Interviewer: Two sequences first. The target is a transposase IS701-like DDE domain-containing protein from Nostocales: MVLVDTGFGSIQFIHGVREKKFHIIAGIACTRKLLDGRSVAQLHKRGQQLYLQGLKFPVYISWYYFKRHDGKYEKRFVISTKALKASTISWWGKRRWLSSWLV
The binder is a minibinder of 82 residues, and it starts as: PSRRAVVAAMARAIQVILDYGYDAGNRERIRRELEEIARRHGVSFEFLMLALRVFAEDLPEDPDDIPEAIERAYDIVRRRLQ
Where does it sit?

Designer: Mostly against the target's helices, where W91, W92, L98, W101 and L102 offer a broad, greasy, aromatic surface. To one side lie strand and loop residues, several of them basic: K67, R68, H69, R76. The binder covers this with helix 1, the loop after it, parts of helices 2 and 3, and the loop leading into helix 4. Nothing here is measured in a laboratory: the structures are modelled, and each effect is called from how a structure prediction model scores the interface.

Interviewer: Trial 1 is L18->Y/A56->Y/E61->D. Does it give the target a stronger partner than the starting design?

Designer: No, a much weaker one is predicted, so the start remains the working design. There, L18 in helix 1 covers W91, K94 and L98, A56 in helix 3 touches L102, and E61, in the loop before helix 4, lies on W92 and bonds to it through its backbone. With the swaps, the model can't settle on a placement, so no new contacts can be read. Two bulky tyrosines may crowd the interface, but the three swaps can't be separated.

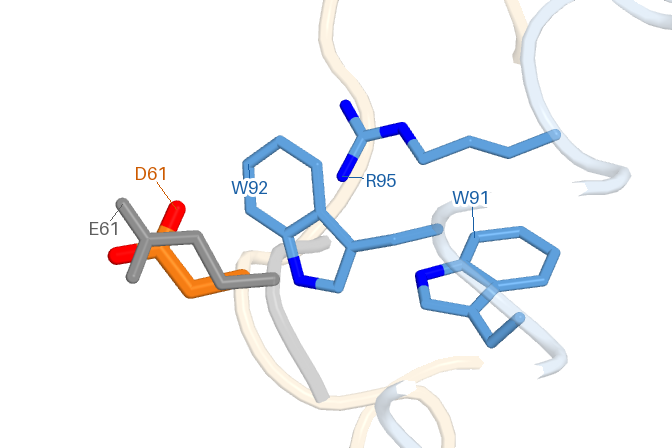
E61->D with target residues W91, W92 and R95, the variant laid onto the earlier design's pose; old side chain gray, new one orange, target residues blue. These views use one predicted model apiece and draw its polar contacts as dashes; the text counts only contacts that most of the models share.

Interviewer: Trial 2 is I14->V/F55->I/E61->L. Does it hurt or help binding?

Designer: It hurts, by a large margin in the prediction, and the working design stays. I14 in helix 1 rests on L98, which F55 in helix 3 only grazes; E61 holds W92 as before. Again the modelled complex has no dependable arrangement. Valine and isoleucine are smaller than the residues they replace, so L98 may be less well covered, though that is a guess about a group of three.

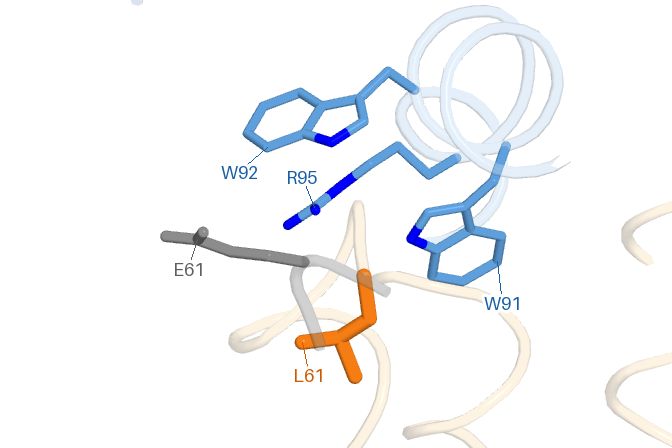
E61->L with target residues W91, W92 and R95, the variant laid onto the earlier design's pose.

Interviewer: What do you expect from trial 3, P60->E?

Designer: Expect much weaker binding, going by the prediction; the swap is dropped. P60 sits in the loop before helix 4, lying against W91 while its backbone bonds to W91 and R95. With glutamate, the model loses its grip on where the binder goes. This swap is alone, so the drop belongs to it. A likely reason is that a charged chain suits W91's aromatic surface less well than nonpolar proline.

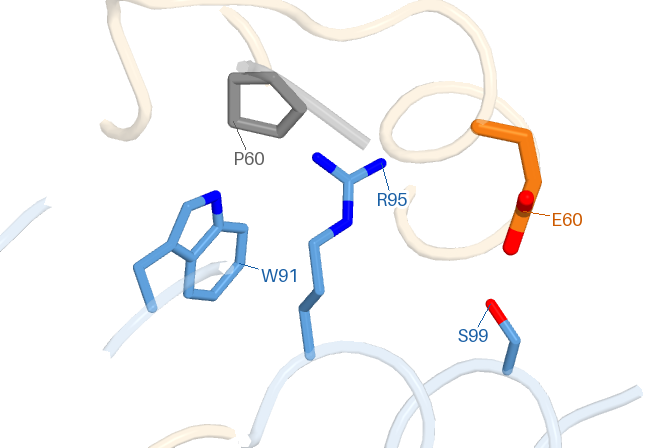
P60->E with target residues W91, R95 and S99, the variant laid onto the earlier design's pose.

Interviewer: Trial 4 is Y22->V. A stronger partner than the working design, or not?

Designer: Yes, a stronger partner is predicted, and V22 joins the working design. Y22, in the loop after helix 1, touches F66, R76 and W97 and hydrogen-bonds to R76. V22 keeps F66 and W97 but gives up R76, while neighboring D23 now reaches F66. The contact list alone doesn't explain a gain; perhaps a less bulky side chain simply fits better here.

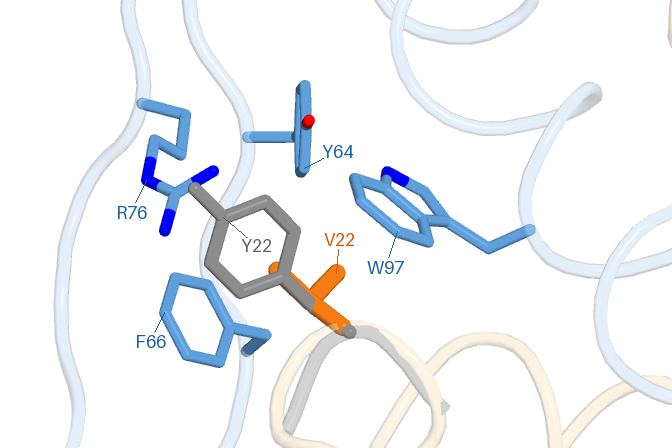
Y22->V with target residues Y64, F66, R76 and W97.

Interviewer: Trial 5 is V22->G/N26->D/L59->P. Does it help or hurt?

Designer: It hurts, and the predicted loss is large, so V22, N26 and L59 stay. G22 hardly meets F66 and W97, plausibly because glycine has no side chain to cover them. In helix 2, N26 bonds to K67's backbone and lies on H69; D26 bonds to H69 instead. In the loop before helix 4, P59 still covers W91 and R95 but loses L59's backbone bond to R95. I14 and L18 also leave L98. No single swap can be blamed.

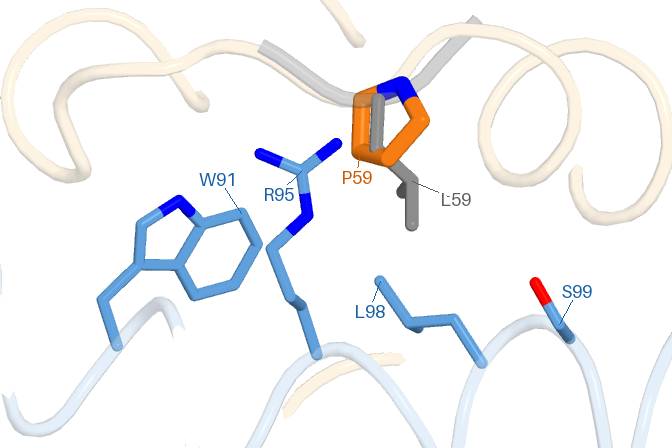
L59->P with target residues W91, R95, L98 and S99.

Interviewer: Trial 6 is N26->L/L59->F/D64->L. What would you expect?

Designer: Expect much weaker binding, the prediction says, and the working design is unchanged. N26 and L59 have the roles just described, and D64, early in helix 4, forms a salt bridge with K85. After the swaps, the model offers no trustworthy complex. Leucine has no charge to pair with K85, which may contribute, but its share can't be told from the others'.

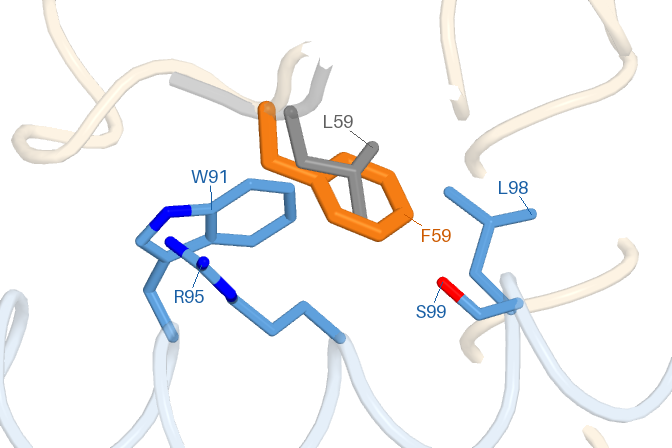
L59->F with target residues W91, R95, L98 and S99.

Interviewer: Trial 7 is I30->L/P63->L/I66->Q. Is this a stronger partner?

Designer: No, a far weaker one in the prediction, and none of it is kept. L30 in helix 2 still rests on W101, as I30 does. At the start of helix 4, P63 touches T88 and W91, while L63 keeps only W91. Further along that helix, I66 covers W91, and Q66 hardly does. Polar glutamine probably suits that tryptophan less than isoleucine, but the trial doesn't isolate it.

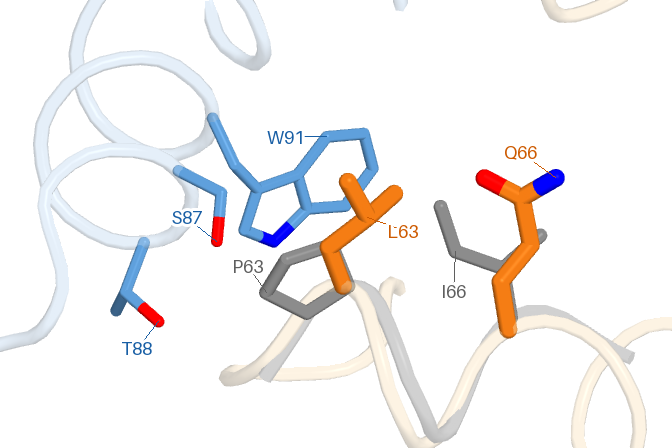
P63->L and I66->Q with target residues S87, T88 and W91.

Interviewer: Trial 8 is L52->Q. Hurts or helps?

Designer: Hurts, with a large predicted drop, so L52 stays. L52 in helix 3 lies on L102; Q52 makes no lasting contact with the target. Around it, I17 also leaves L102, and R53 loses its bond to L102's backbone. R27 gains a bond to V103's backbone, which doesn't make up for it. The likely reason is polarity: glutamine is a poor substitute for leucine against a greasy residue.

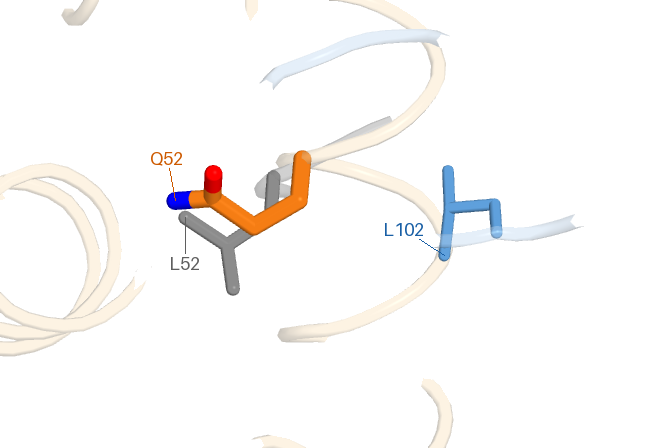
L52->Q with target residue L102.

Interviewer: Trial 9 is E57->R. What do you expect?

Designer: Expect roughly unchanged binding, as predicted; the working design keeps E57. This helix 3 residue makes no steady contact with the target, and neither does R57. Even reversing the charge has little to act on here.

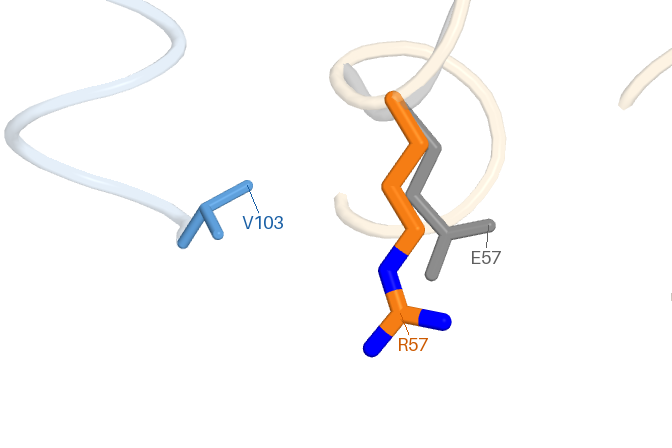
E57->R with target residue V103.

Interviewer: Trial 10 is I17->V/A24->T/R27->L. Does the target get a stronger partner?

Designer: No, a much weaker one by prediction, and the swaps are set aside. I17 in helix 1 spans L98, W101 and L102; V17 loses L102, perhaps because valine is shorter. In helix 2, position 24 touches nothing before or after, and L27 rests on W101 just as R27 does. I17->V is the visible change, but the trial doesn't prove it is the cause.

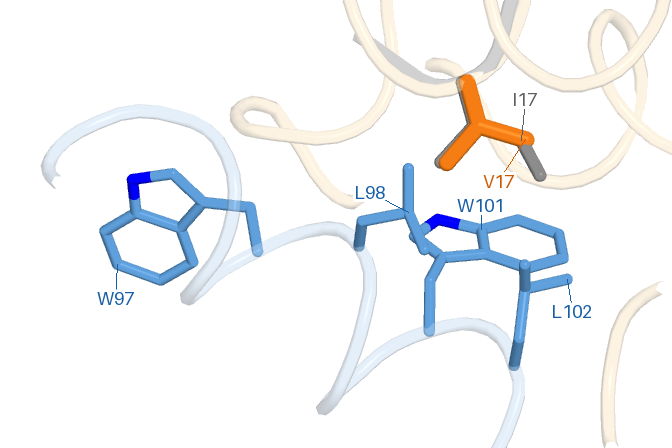
I17->V with target residues W97, L98, W101 and L102.

Interviewer: Trial 11 is N26->D on its own. Does it hurt or help?

Designer: It hurts, and the predicted drop is large for so small a change; N26 stays. N26 bonds to K67's backbone and lies on H69. D26 loses that bond and merely brushes H69, while D23 nearby lets go of F66, R68 and H69's backbone. The negative charge might be expected to like this basic patch, yet the neutral amide seems to suit it better.

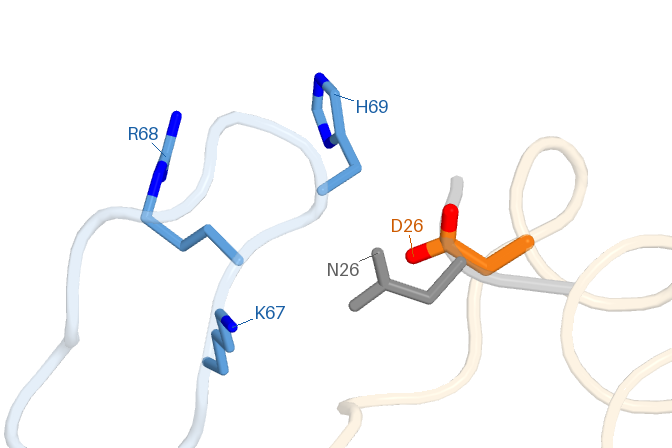
N26->D with target residues K67, R68 and H69.

Interviewer: Trial 12 is V22->Y/N26->T/E61->K. What would you expect?

Designer: Expect far weaker binding, on the prediction; the working design holds. Y22 touches W97 and S100 but not F66. T26 stays on H69 without the bond to K67's backbone, possibly because threonine is shorter than asparagine. K61 keeps both its contact with W92 and its backbone bond there. R29 gains a bond to H69's backbone, but I14 and D23 lose contacts. The blame stays shared.

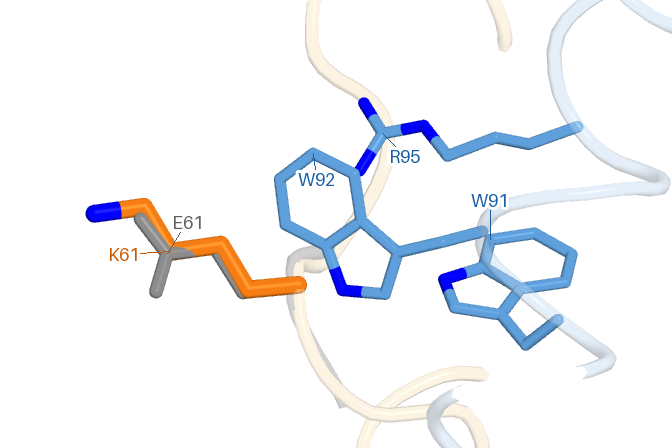
E61->K with target residues W91, W92 and R95.

Interviewer: Trial 13 is R12->E/V22->E/I30->V. Stronger than the working design?

Designer: Yes, a stronger partner is predicted, and all three swaps are carried forward. E22 still covers F66 and W97, adds Y64, hydrogen-bonds to Y64 and W97, and forms a salt bridge with R76. Position 12 in helix 1 has no steady contact either way, and V30 rests on W101 as I30 does. The opposite charges of E22 and R76 offer a likely reason, though the swaps are only tested together.

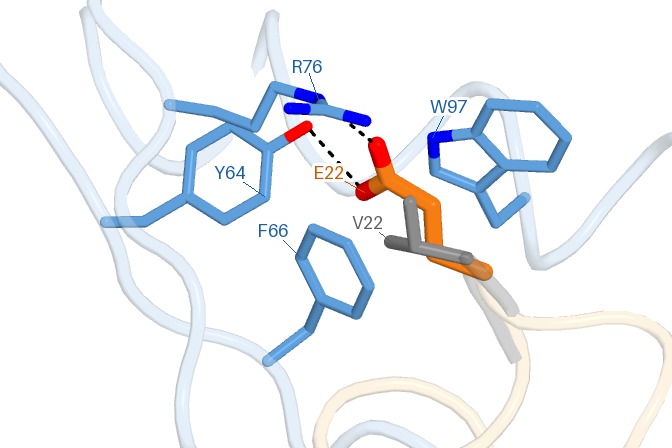
V22->E with target residues Y64, F66, R76 and W97.

Interviewer: Trial 14 is E28->R. Does it hurt or help?

Designer: Neither, according to the prediction, so E28 stays. Position 28 in helix 2 has no steady contact with the target before or after, which probably leaves the new charge with nothing nearby to meet.

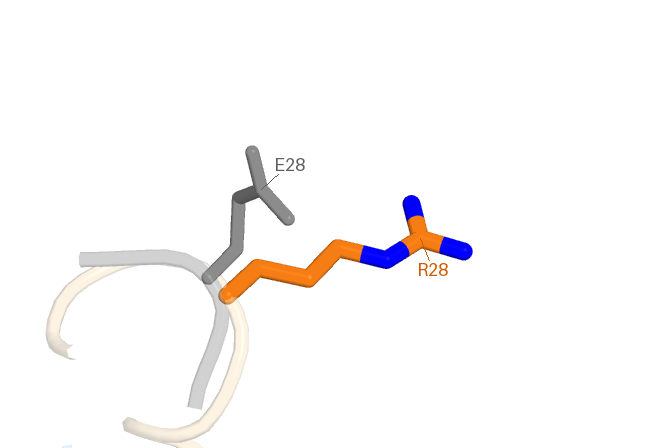
E28->R, with no target residue close enough to be drawn.

Interviewer: And trial 15, V54->A?

Designer: Expect about the same binding, by the prediction; V54 is kept. This helix 3 residue doesn't touch the target, and nor does the smaller alanine, so the interface has little reason to change.

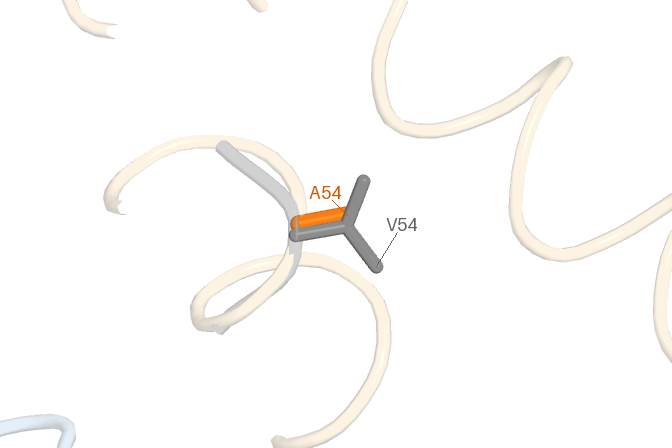
V54->A, with no target residue close enough to be drawn.

Interviewer: Trial 16 is P63->M. Does it make a stronger partner?

Designer: No, a far weaker one is predicted, and P63 remains. M63 still lies on W91 but loses T88. Next to it, D62 picks up a salt bridge with K85 and a hydrogen bond to T88, which ought to look favorable. The contacts therefore don't explain the size of the drop, but as a lone swap it does point to position 63.

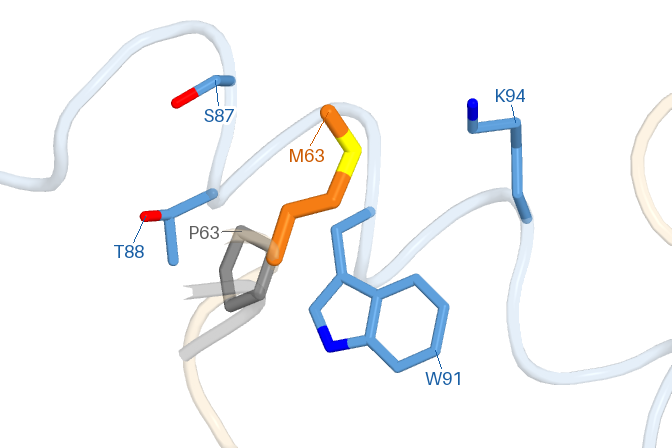
P63->M with target residues S87, T88, W91 and K94.

Interviewer: Trial 17 is L34->I. Hurts or helps?

Designer: Neither, in the prediction, and the working design keeps L34. This helix 2 residue rests on W101, and so does I34. The two side chains are equally greasy and the same size, which fits the result.

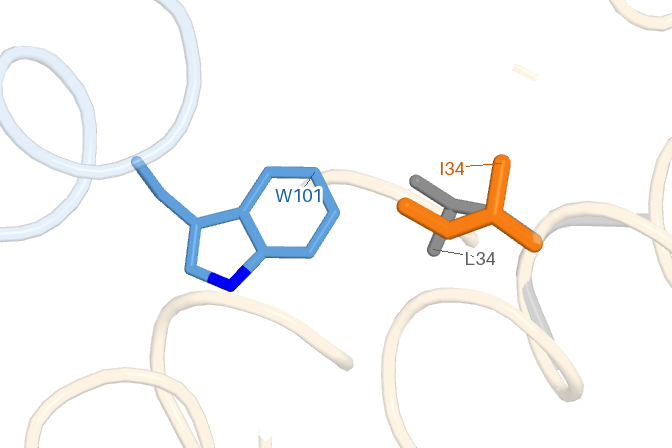
L34->I with target residue W101.

Interviewer: Trial 18 is Q15->E/R29->Y/E36->R. What do you expect?

Designer: Expect roughly unchanged binding, as modelled; none is adopted. Position 15 in helix 1 and positions 29 and 36 in helix 2 have no steady target contact before or after, so there is probably little for the new side chains to alter.

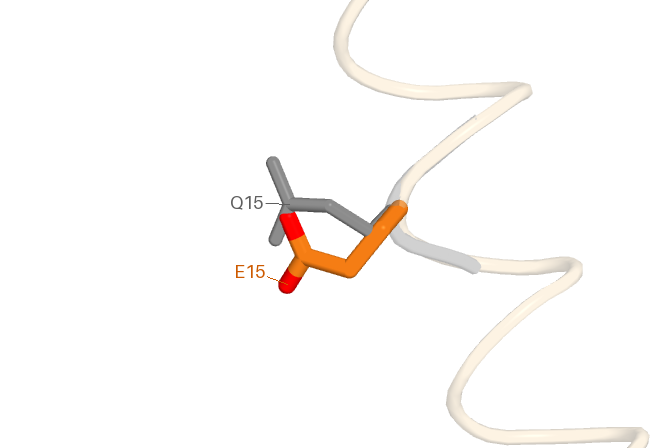
Q15->E, with no target residue close enough to be drawn.

Interviewer: Trial 19 is Y20->W/R27->L/E61->D. A stronger partner?

Designer: No, a much weaker one in the prediction, and the working design stands. The whole binder shifts. Y20, at the end of helix 1, leaves K67, and W20 only grazes W101. L27 rests more firmly on W101. D61 keeps its backbone bond to W92 but now meets K82 and L84, with a salt bridge to K82. L18 gives up W91, K94 and L98 for R95. Losing that greasy contact may cost more than the new charge pair returns, but the swaps can't be told apart.

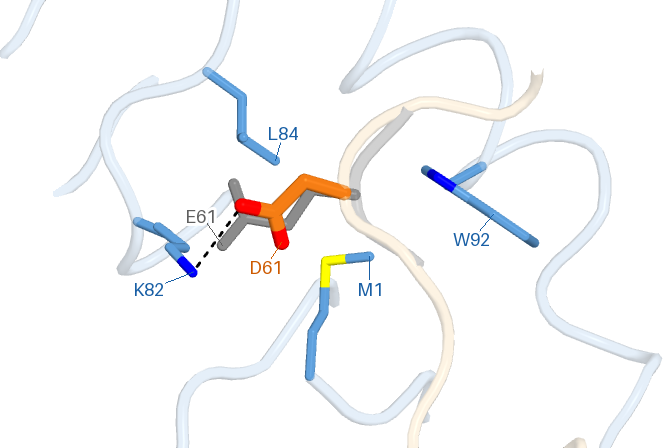
E61->D with target residues M1, K82, L84 and W92, the old binder laid onto the new pose.

Interviewer: So what is the best design after all that?

Designer: It is the one from trial 13, which differs from the start by R12->E, Y22->E and I30->V and is predicted to bind better than the start: PSRRAVVAAMAEAIQVILDYGEDAGNRERVRRELEEIARRHGVSFEFLMLALRVFAEDLPEDPDDIPEAIERAYDIVRRRLQ

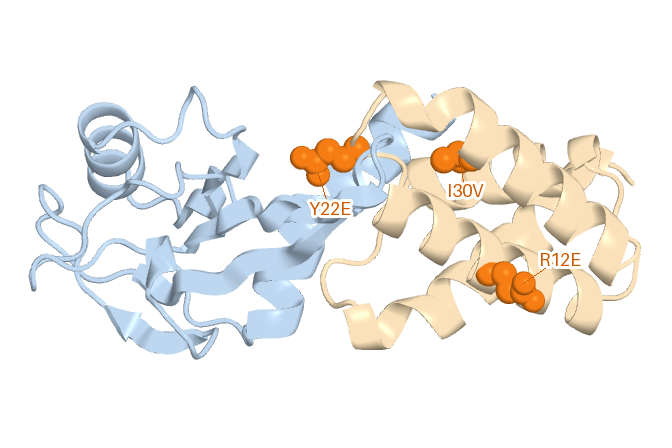
The whole final complex, target pale blue and binder pale orange, with the side chains that differ from the start as orange spheres.

Interviewer: What does this target want from a binder?

Designer: The predictions favor greasy side chains facing the target's helices: I14, I17 and L18 over L98 and its neighbors, L52 on L102, and I66 on W91. Of these, only L52 is tested alone, and polar glutamine fails there. Facing W101, position 34 takes leucine or isoleucine equally well, and valine at 30 is compatible with the best design.

The loop before helix 4 looks demanding. P60 and P63 are each best left as proline: glutamate at 60 and methionine at 63 both fail alone. Changes at L59 and E61 appear only in losing groups, so caution is wise there, but not certainty.

By the basic strands, position 22 favors valine over tyrosine, and glutamate, which can pair with R76, does better still, though it arrives with two other swaps. Position 26 wants asparagine; aspartate fails alone, so adding negative charge near basic residues isn't a safe rule. Positions 28, 54 and 57, away from the contacts, tolerate the swaps tried, so they offer little to gain at the interface.